Researcher: A phenylalanine on one of the target's strands stands out in this site, with small alanines nearby. The target is an L-amino acid ligase C-terminal domain-containing protein from an unclassified Mesorhizobium, and the binder is a 66-residue minibinder.

Target sequence: MRRSHSQTAVARFLVPDREGTLDWIGGDNRAAAVSGVAEVKLYLEPKTPIVRNGDTGDLIGYVIAASPTRARADAILQRAVGLIDWSITPFST

Starting binder: LNTIIVTLQRPDGLSKKDEIKALKKLARLVLKLLEEDEFPIEVIKEEIFIDEDGNLSMRIRYRKKR

Folding the sequences together gives this model.
Amino acid sequence: MRRSHSQTAVARFLVPDREGTLDWIGGDNRAAAVSGVAEVKLYLEPKTPIVRNGDTGDLIGYVIAASPTRARADAILQRAVGLIDWSITPFST
Amino acid sequence: LNTIIVTLQRPDGLSKKDEIKALKKLARLVLKLLEEDEFPIEVIKEEIFIDEDGNLSMRIRYRKKR
Repeated sequence: MRRSHSQTAVARFLVPDREGTLDWIGGDNRAAAVSGVAEVKLYLEPKTPIVRNGDTGDLIGYVIAASPTRARADAILQRAVGLIDWSITPFST
Repeated sequence: LNTIIVTLQRPDGLSKKDEIKALKKLARLVLKLLEEDEFPIEVIKEEIFIDEDGNLSMRIRYRKKR
């Protein structure tokens, strides 16, 4: 990053798709290795119950991407998020 | 002289209060990473705003330290 006139950082939260027990989460190391990803953080560990309340306590984690342009930062973020995956087993049927 | 814009992409499921808190944390992390990877900096001004897409953002003006 030789030019320091401006930079854009974008972040996105990893939102669980259902309530239940988080069985596993993976791909965070691969996401962190994408060029332009500044950080990948996971809030939850496997075997953690997820209850959807609509606040930060429900979130699996986040990803931060940075680039001189917003369009590239967005593309980096989308690519990194796409590498992360998880499995949730519902509490009941 | 130097400006960084930190934008929080808005997923469903966050309250407005939690979004502002998350943006501030994001900004601190970005600034820390910038200092560690490139050069020491001094923050001059921070401004929170909503960008054209409706995303919560912070404009940070900073100066490189020697």

How do they fit together?

Modeller: The binder's first strand pairs with the target's strand from His5 to Ala11. Its helix lies across the target's Ala9, Ala11, Phe13, Tyr62 and Ile64, while its Asp51 and Asp53 form salt bridges with the target's Arg70. Structures and outcomes here are computed, not measured, with each effect judged from a predicted interface. The best design so far serves as the reference.

Researcher: What does E38I do? The binder's Glu38 is in a loop, with no lasting target contact.

Modeller: The mutant ranks about level, so the reference stays. Ile38 finds no partner either, which probably explains the indifference.

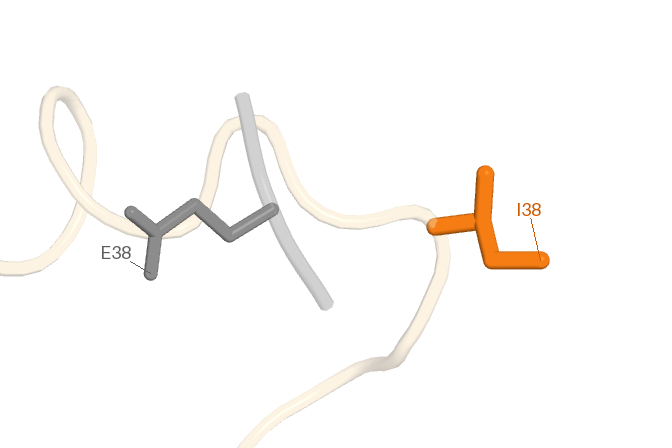
E38I, with the old binder overlaid on the new pose and no target residue near enough to draw; close-ups show old side chains in gray, new ones in orange and target residues in blue. The close-ups each come from a single predicted structure, whose polar contacts are dashed; the discussion ignores those that don't recur across predictions.

Researcher: And N2S/I5L/L8G, all in the binder's first strand? Asn2 grazes the target's His5, Ile5 makes backbone hydrogen bonds to Gln7 and Ala9, and Leu8 rests on Phe13.

Modeller: It underperforms in silico and is dropped. No reliable pose emerges. Glycine removes a packing side chain and tends to loosen strands, but the other edits may contribute.

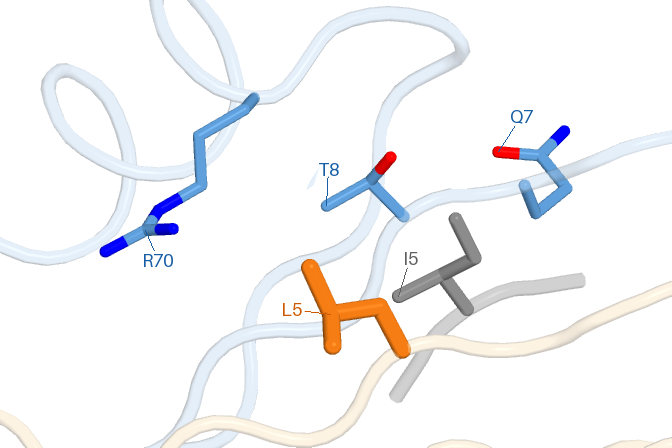
I5L beside the target's Gln7, Thr8 and Arg70.

Researcher: In I4H/L29F/E38V, the binder's Ile4 starts against the target's Gln7, its helical Leu29 against Tyr62, and its Glu38 away from the interface.

Modeller: This mutant scores below the reference and is set aside. Its placement is uncertain, so contacts cannot show which edit is responsible.

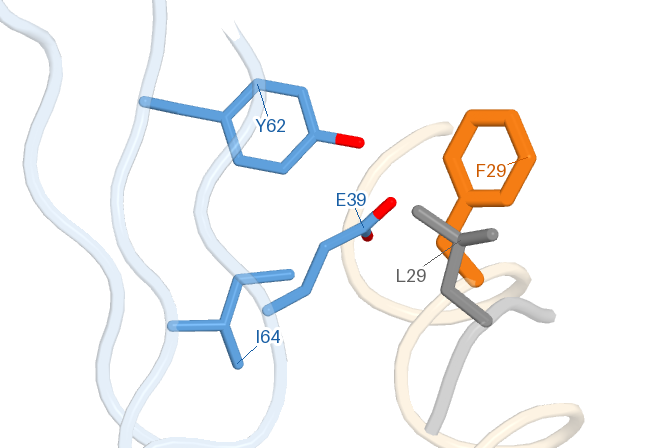
L29F with the target's Glu39, Tyr62 and Ile64.

Researcher: What about L26F? Leu26, on the binder's helix, lies against the target's Ala11 and Ile64.

Modeller: Predicted affinity increases, and this becomes the reference. Phe26 keeps both partners and also reaches the target's Phe13 and Tyr62. Its broad ring probably fills the space above the small alanine and meets the aromatic residues around it.

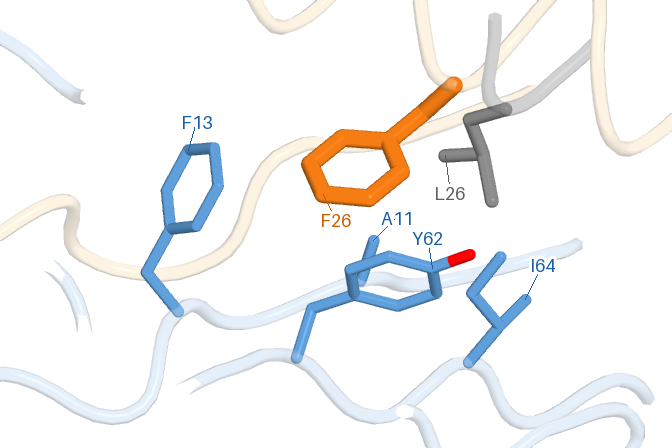
L26F among the target's Ala11, Phe13, Tyr62 and Ile64.

Researcher: Farther along that helix, Leu33 only brushes the target's Ala38. How does L33Y fare?

Modeller: It outperforms the reference in silico and is carried forward. Tyr33 covers the target's Gly36, Val37, Ala38 and Ala66, a patch of small residues that a large ring seems to suit. The binder also gains packing on the target's Ala9, Glu39 and Gln7, though hydrogen bonds to Asp74 and Tyr43 disappear.

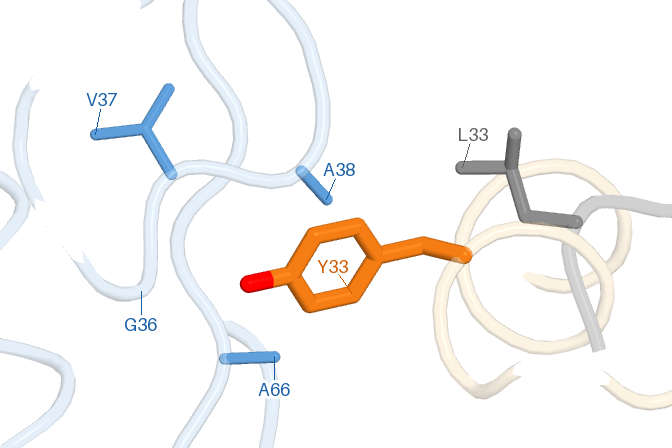
L33Y with the target's Gly36, Val37, Ala38 and Ala66.

Researcher: Between those positions, the binder's Val30 sits on the target's Ala9. What happens with V30L?

Modeller: It ranks far worse, so valine stays. Leu30 only skims the target's Ala9 and Ala38. The binder's Gln9 regains its bond to the target's Asp74, but its Ile4, Leu29 and Tyr33 each lose packing. The longer side chain may prop the helix away from a closely fitting surface.

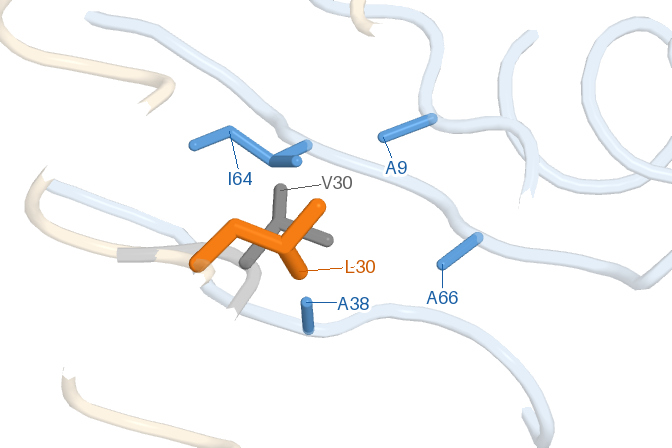
V30L near the target's Ala9, Ala38, Ile64 and Ala66.

Researcher: Consider L14I/D18E/A22V. The binder's loop residue Leu14 contacts the target's Phe13, Asp55, Thr56 and Leu59. On its helix, Asp18 grazes Asp55 and Ala22 touches Phe13.

Modeller: Predicted affinity is essentially unchanged, and the edits are not kept. Ile14 loses only the target's Leu59, Glu18 brushes Thr56, and Val22 stays on Phe13. These conservative swaps apparently preserve much the same surface.

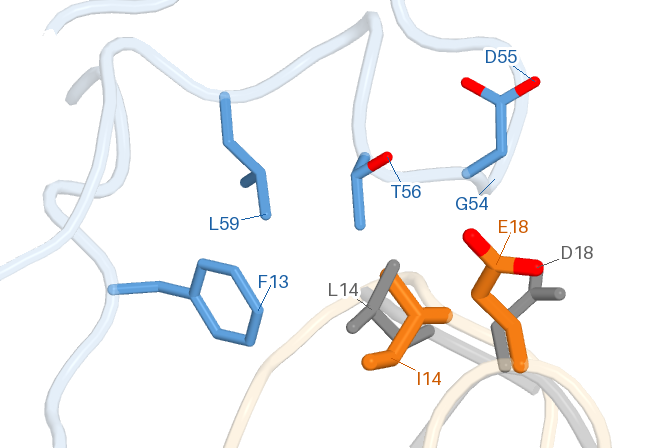
L14I/D18E with the target's Phe13, Gly54, Asp55, Thr56 and Leu59.

Researcher: How about I5M/F26Y/L34D? The binder's Ile5 pairs with the target's Gln7 and Ala9, its Phe26 occupies the hollow by Ala11, and its Leu34 leans on Gln7.

Modeller: The mutant scores far below the reference and is discarded, with no dependable pose. Adding a hydroxyl and a charge at packing positions could be costly, but neither is tested alone.

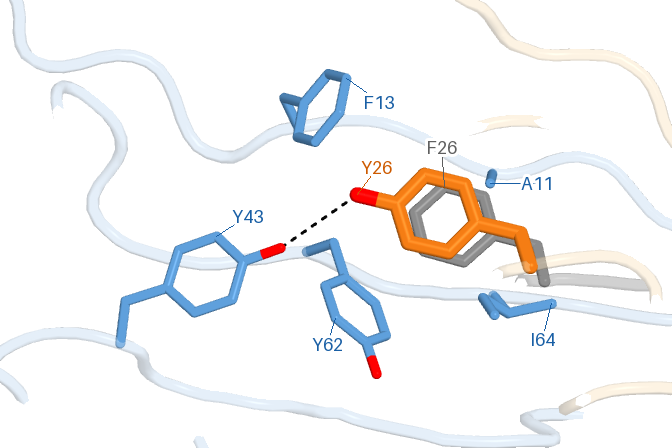
F26Y among the target's Ala11, Phe13, Tyr43, Tyr62 and Ile64.

Researcher: For L1M/A22I/L29M, the binder's Leu1 begins in faint contact with the target's His5, its Ala22 on Phe13, and its Leu29 on Glu39 and Tyr62.

Modeller: The set is predicted to impair binding greatly, so the reference holds. Met1 makes a backbone hydrogen bond to the target's His5, Ile22 adds Thr56, and Met29 trades Glu39 for Ile64. Meanwhile the binder's Leu8, Leu14 and Tyr33 lose the target's Ala11, Phe13 and Gly36, respectively. Extra bulk on the helix may displace neighbouring contacts.

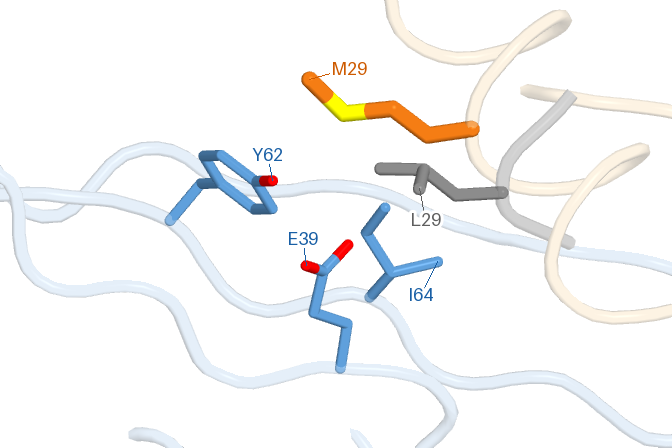
L29M with the target's Glu39, Tyr62 and Ile64.

Researcher: L1M also appears in L1M/I5N/T7I. The binder's Leu1 grazes the target's His5, while its Ile5 and Thr7 pair with the stretch from Gln7 to Ala11. Thr7 also touches the target's Arg70.

Modeller: This one ranks better, and all three edits enter the reference. Strand pairing survives, Asn5 adds a hydrogen bond to the target's Ser6, and Ile7 packs against Val10 as well as Arg70. Met1 makes only light contact, and the binder's Gln9 recovers the target's Asp74. Isoleucine plausibly suits both the valine and arginine's hydrocarbon stem, though credit belongs to the group.

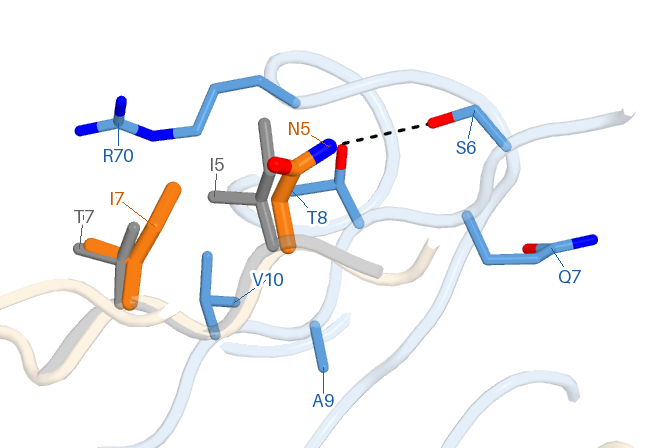
T7I/I5N along the target's Ser6, Gln7, Thr8, Ala9, Val10 and Arg70.

Researcher: What of N2Y/T3V/F26I? The binder's Asn2 skims the target's His5, its Thr3 pairs with His5 and Gln7, and its Phe26 contacts Ala11, Phe13, Tyr62 and Ile64.

Modeller: Predicted affinity decreases sharply, and nothing is retained. Tyr2 settles on the target's His5, Val3 keeps the pairing, and Ile26 touches the same residues as the ring. Around them, the helix loses packing on the target's Val37 and Gln7, and its Glu39 contact moves to the binder's Tyr33. Isoleucine may fill the hollow less well, although the contacts alone don't explain so large a drop.

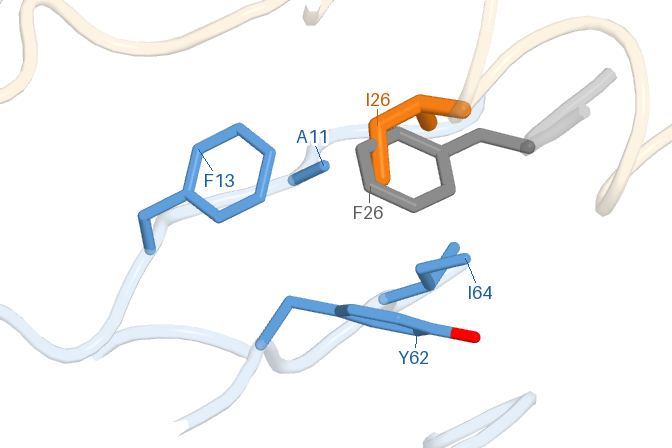
F26I among the target's Ala11, Phe13, Tyr62 and Ile64.

Researcher: V6L/I7V/L8F changes consecutive binder strand residues. Val6 rests on the target's Ala9, Ile7 on Val10 and Arg70, and Leu8 on Ala11 and Phe13.

Modeller: It underperforms badly in silico and is left behind. Val7 keeps its partners, but Leu6 hardly reaches the target's Ala9 and Phe8 loses Ala11. The binder's Leu14 comes off the target's Phe13 and Thr56, and its Phe26 off Tyr62. The larger side chains probably crowd the layer between strand and helix.

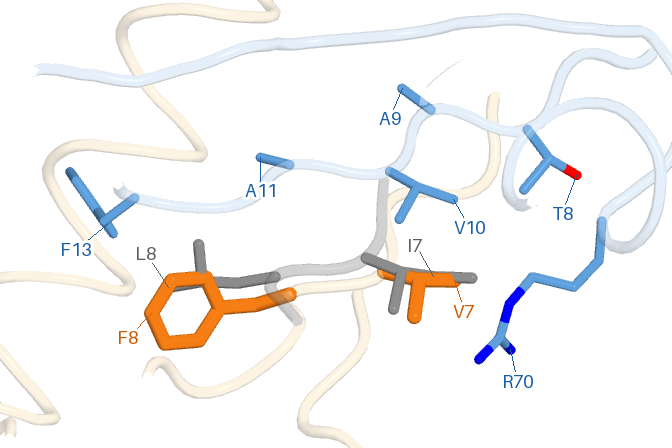
I7V/L8F with the target's Thr8, Ala9, Val10, Ala11, Phe13 and Arg70.

Researcher: And T3V/Q9E/P11V? The binder's Thr3 pairs with the target's His5 and Gln7. In its loop, Gln9 bonds to the target's Ala11 backbone and Asp74, while Pro11 now has no stable partner.

Modeller: The mutant scores above the reference and replaces it. Val3 and Glu9 preserve the backbone bonds, and Val11 lands on the target's Phe13. Glu9 also packs against the target's Val10 and Arg12, forming a salt bridge with the arginine. That bridge and the added cover on Phe13 may outweigh repulsion from the target's nearby Asp74.

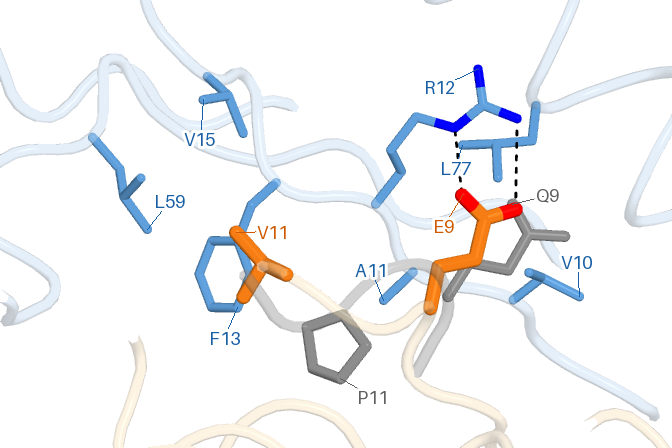
Q9E/P11V near the target's Val10, Ala11, Arg12, Phe13, Val15, Leu59 and Leu77.

Researcher: In I4T/N5Q/V6Y, the binder's Ile4 starts lightly against the target's Gln7, its Asn5 pairs with Gln7 and Ala9, and its Val6 lies on Ala9.

Modeller: That ranks much worse, leaving the reference as it is. The pose is too uncertain to interpret. Tyrosine may be too large at binder position 6, as suspected for leucine, but both come with other edits.

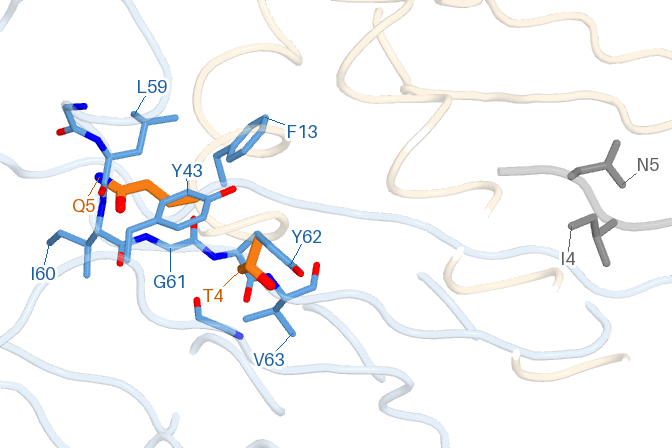
N5Q/I4T overlaid on the earlier design's pose, with target residues including Phe13, Lys41, Tyr43, Leu59 and Tyr62.

Researcher: How does I4V/L29T/D37Q compare? The binder's Ile4 brushes the target's Gln7, its Leu29 contacts Glu39, Tyr62 and Ile64, and its Asp37 has no steady partner.

Modeller: It is predicted to improve binding and becomes the reference. Val4 packs against the target's Gln7, Thr29 keeps Glu39 and Ile64 but leaves Tyr62, and Gln37 remains free. The binder's Tyr33 loses the target's Val37. A small polar threonine may sit comfortably beside glutamate, but the contacts give no clear explanation for the gain.

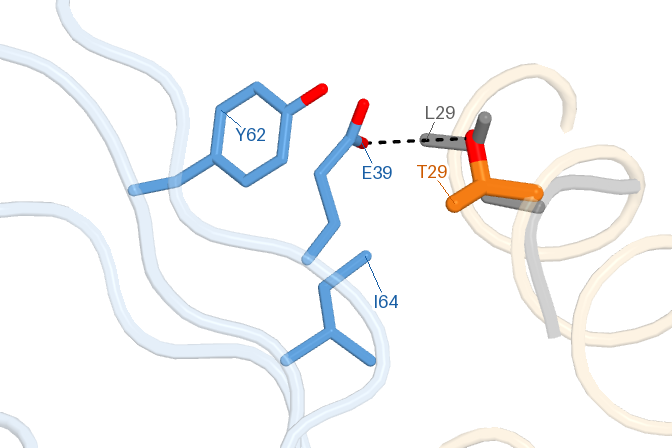
L29T with the target's Glu39, Tyr62 and Ile64.

Researcher: With V6T/D18S/D51I, the binder's Val6 and Asp18 begin in slight contact with the target's Ala9 and Asp55, respectively. Its Asp51, on the second strand, forms a salt bridge with the target's Arg70.

Modeller: Predicted affinity decreases steeply, and the mutant is rejected. It has no trustworthy pose. Isoleucine cannot make that salt bridge, a plausible cost, though a polar threonine near the target's Ala9 could also matter.

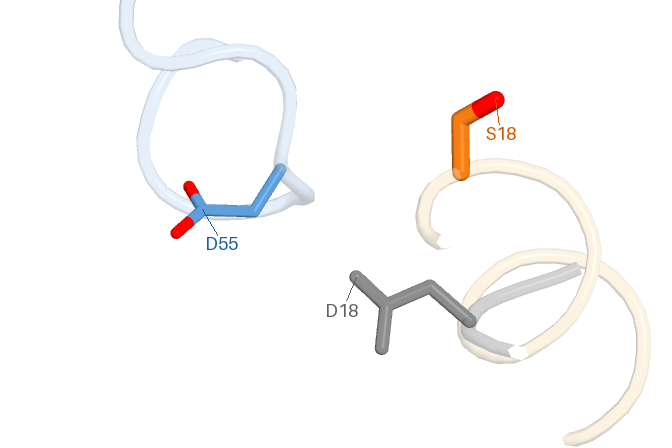
D18S overlaid on the earlier design's pose, beside the target's Asp55.

Researcher: What about I7Y/F26Y/Y33F? The binder's Ile7 lies on the target's Val10 and Arg70, its Phe26 in the hollow by Ala11, and its Tyr33 on Ala38 and Ala66.

Modeller: It scores below the reference and is not adopted, despite added contacts. Tyr7 reaches the target's Thr8, Tyr26 hydrogen-bonds to Tyr43, and Phe33 picks up Gly36 and Val37. However, the binder's Asp53 loses its bridge to the target's Arg70. Tyr7 might disturb that arginine, or partly burying the Tyr26 hydroxyl might cost more than its bond returns.

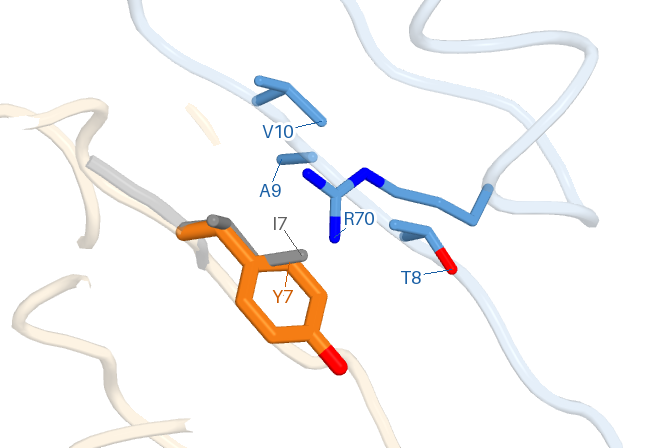
I7Y beside the target's Thr8, Ala9, Val10 and Arg70.

Researcher: And K25F/E38Y/N55P? The binder's Lys25, Glu38 and Asn55 only graze the target's Tyr62, Gln7 and Arg70, respectively.

Modeller: The mutant ranks about even, so the reference stands. Phe25 packs against the target's Tyr62, Tyr38 hydrogen-bonds to Gln7, and the binder's Tyr33 regains Val37. Pro55 has no lasting contact, and the binder's Asp53 again loses the target's Arg70. Gains and losses may cancel.

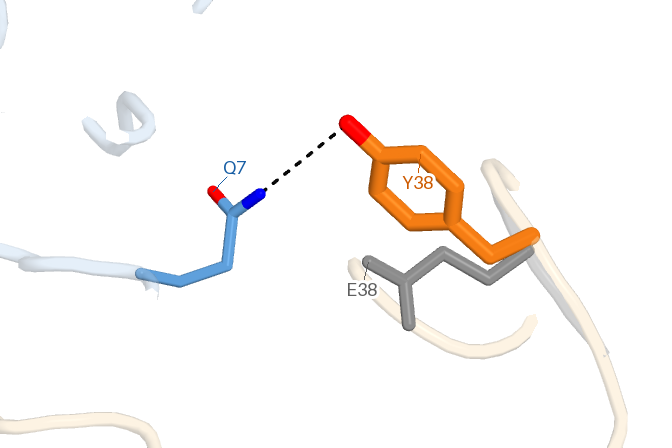
E38Y next to the target's Gln7.

Researcher: Which design comes out best overall?

Modeller: The reference established by I4V/L29T/D37Q. It carries L1M/T3V/I4V/I5N/T7I/Q9E/P11V/L26F/L29T/L33Y/D37Q, ranks far better than the start, and has a confidently predicted interface.

Final binder: MNVVNVILERVDGLSKKDEIKALKKFARTVLKYLEEQEFPIEVIKEEIFIDEDGNLSMRIRYRKKR

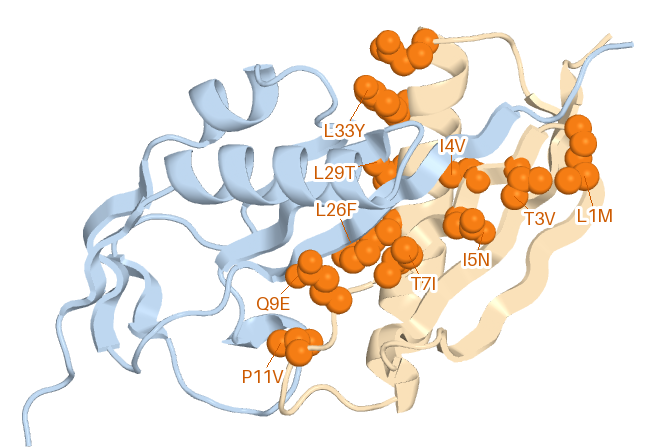
The whole final complex, with the target pale blue, the binder pale orange and side chains that differ from the start as orange spheres.

Researcher: So what does this target want from a binder?

Modeller: The predictions favor a strand that pairs with the target's His5 to Ala11, backed by a closely fitted helix. The clearest gains come from aromatic rings on that helix: Phe26 between the target's Ala11, Phe13, Tyr62 and Ile64, and Tyr33 over Ala38 and Ala66. Between them, compact Val30 suits the target's Ala9, and leucine is strongly disfavored.

Evidence from combined edits is less direct. It favors aliphatic binder residues at 8, 11 and 14 around the target's Phe13, a small one at 22, isoleucine at 7 against Val10, and threonine at 29 beside Glu39. The binder's acidic Glu9 complements the target's Arg12, as its Asp51 and Asp53 do Arg70. The predictions suggest avoiding extra bulk at binder positions 6 and 8, glycine in the pairing strand, replacement of Phe26, and loss of the Arg70 salt bridges.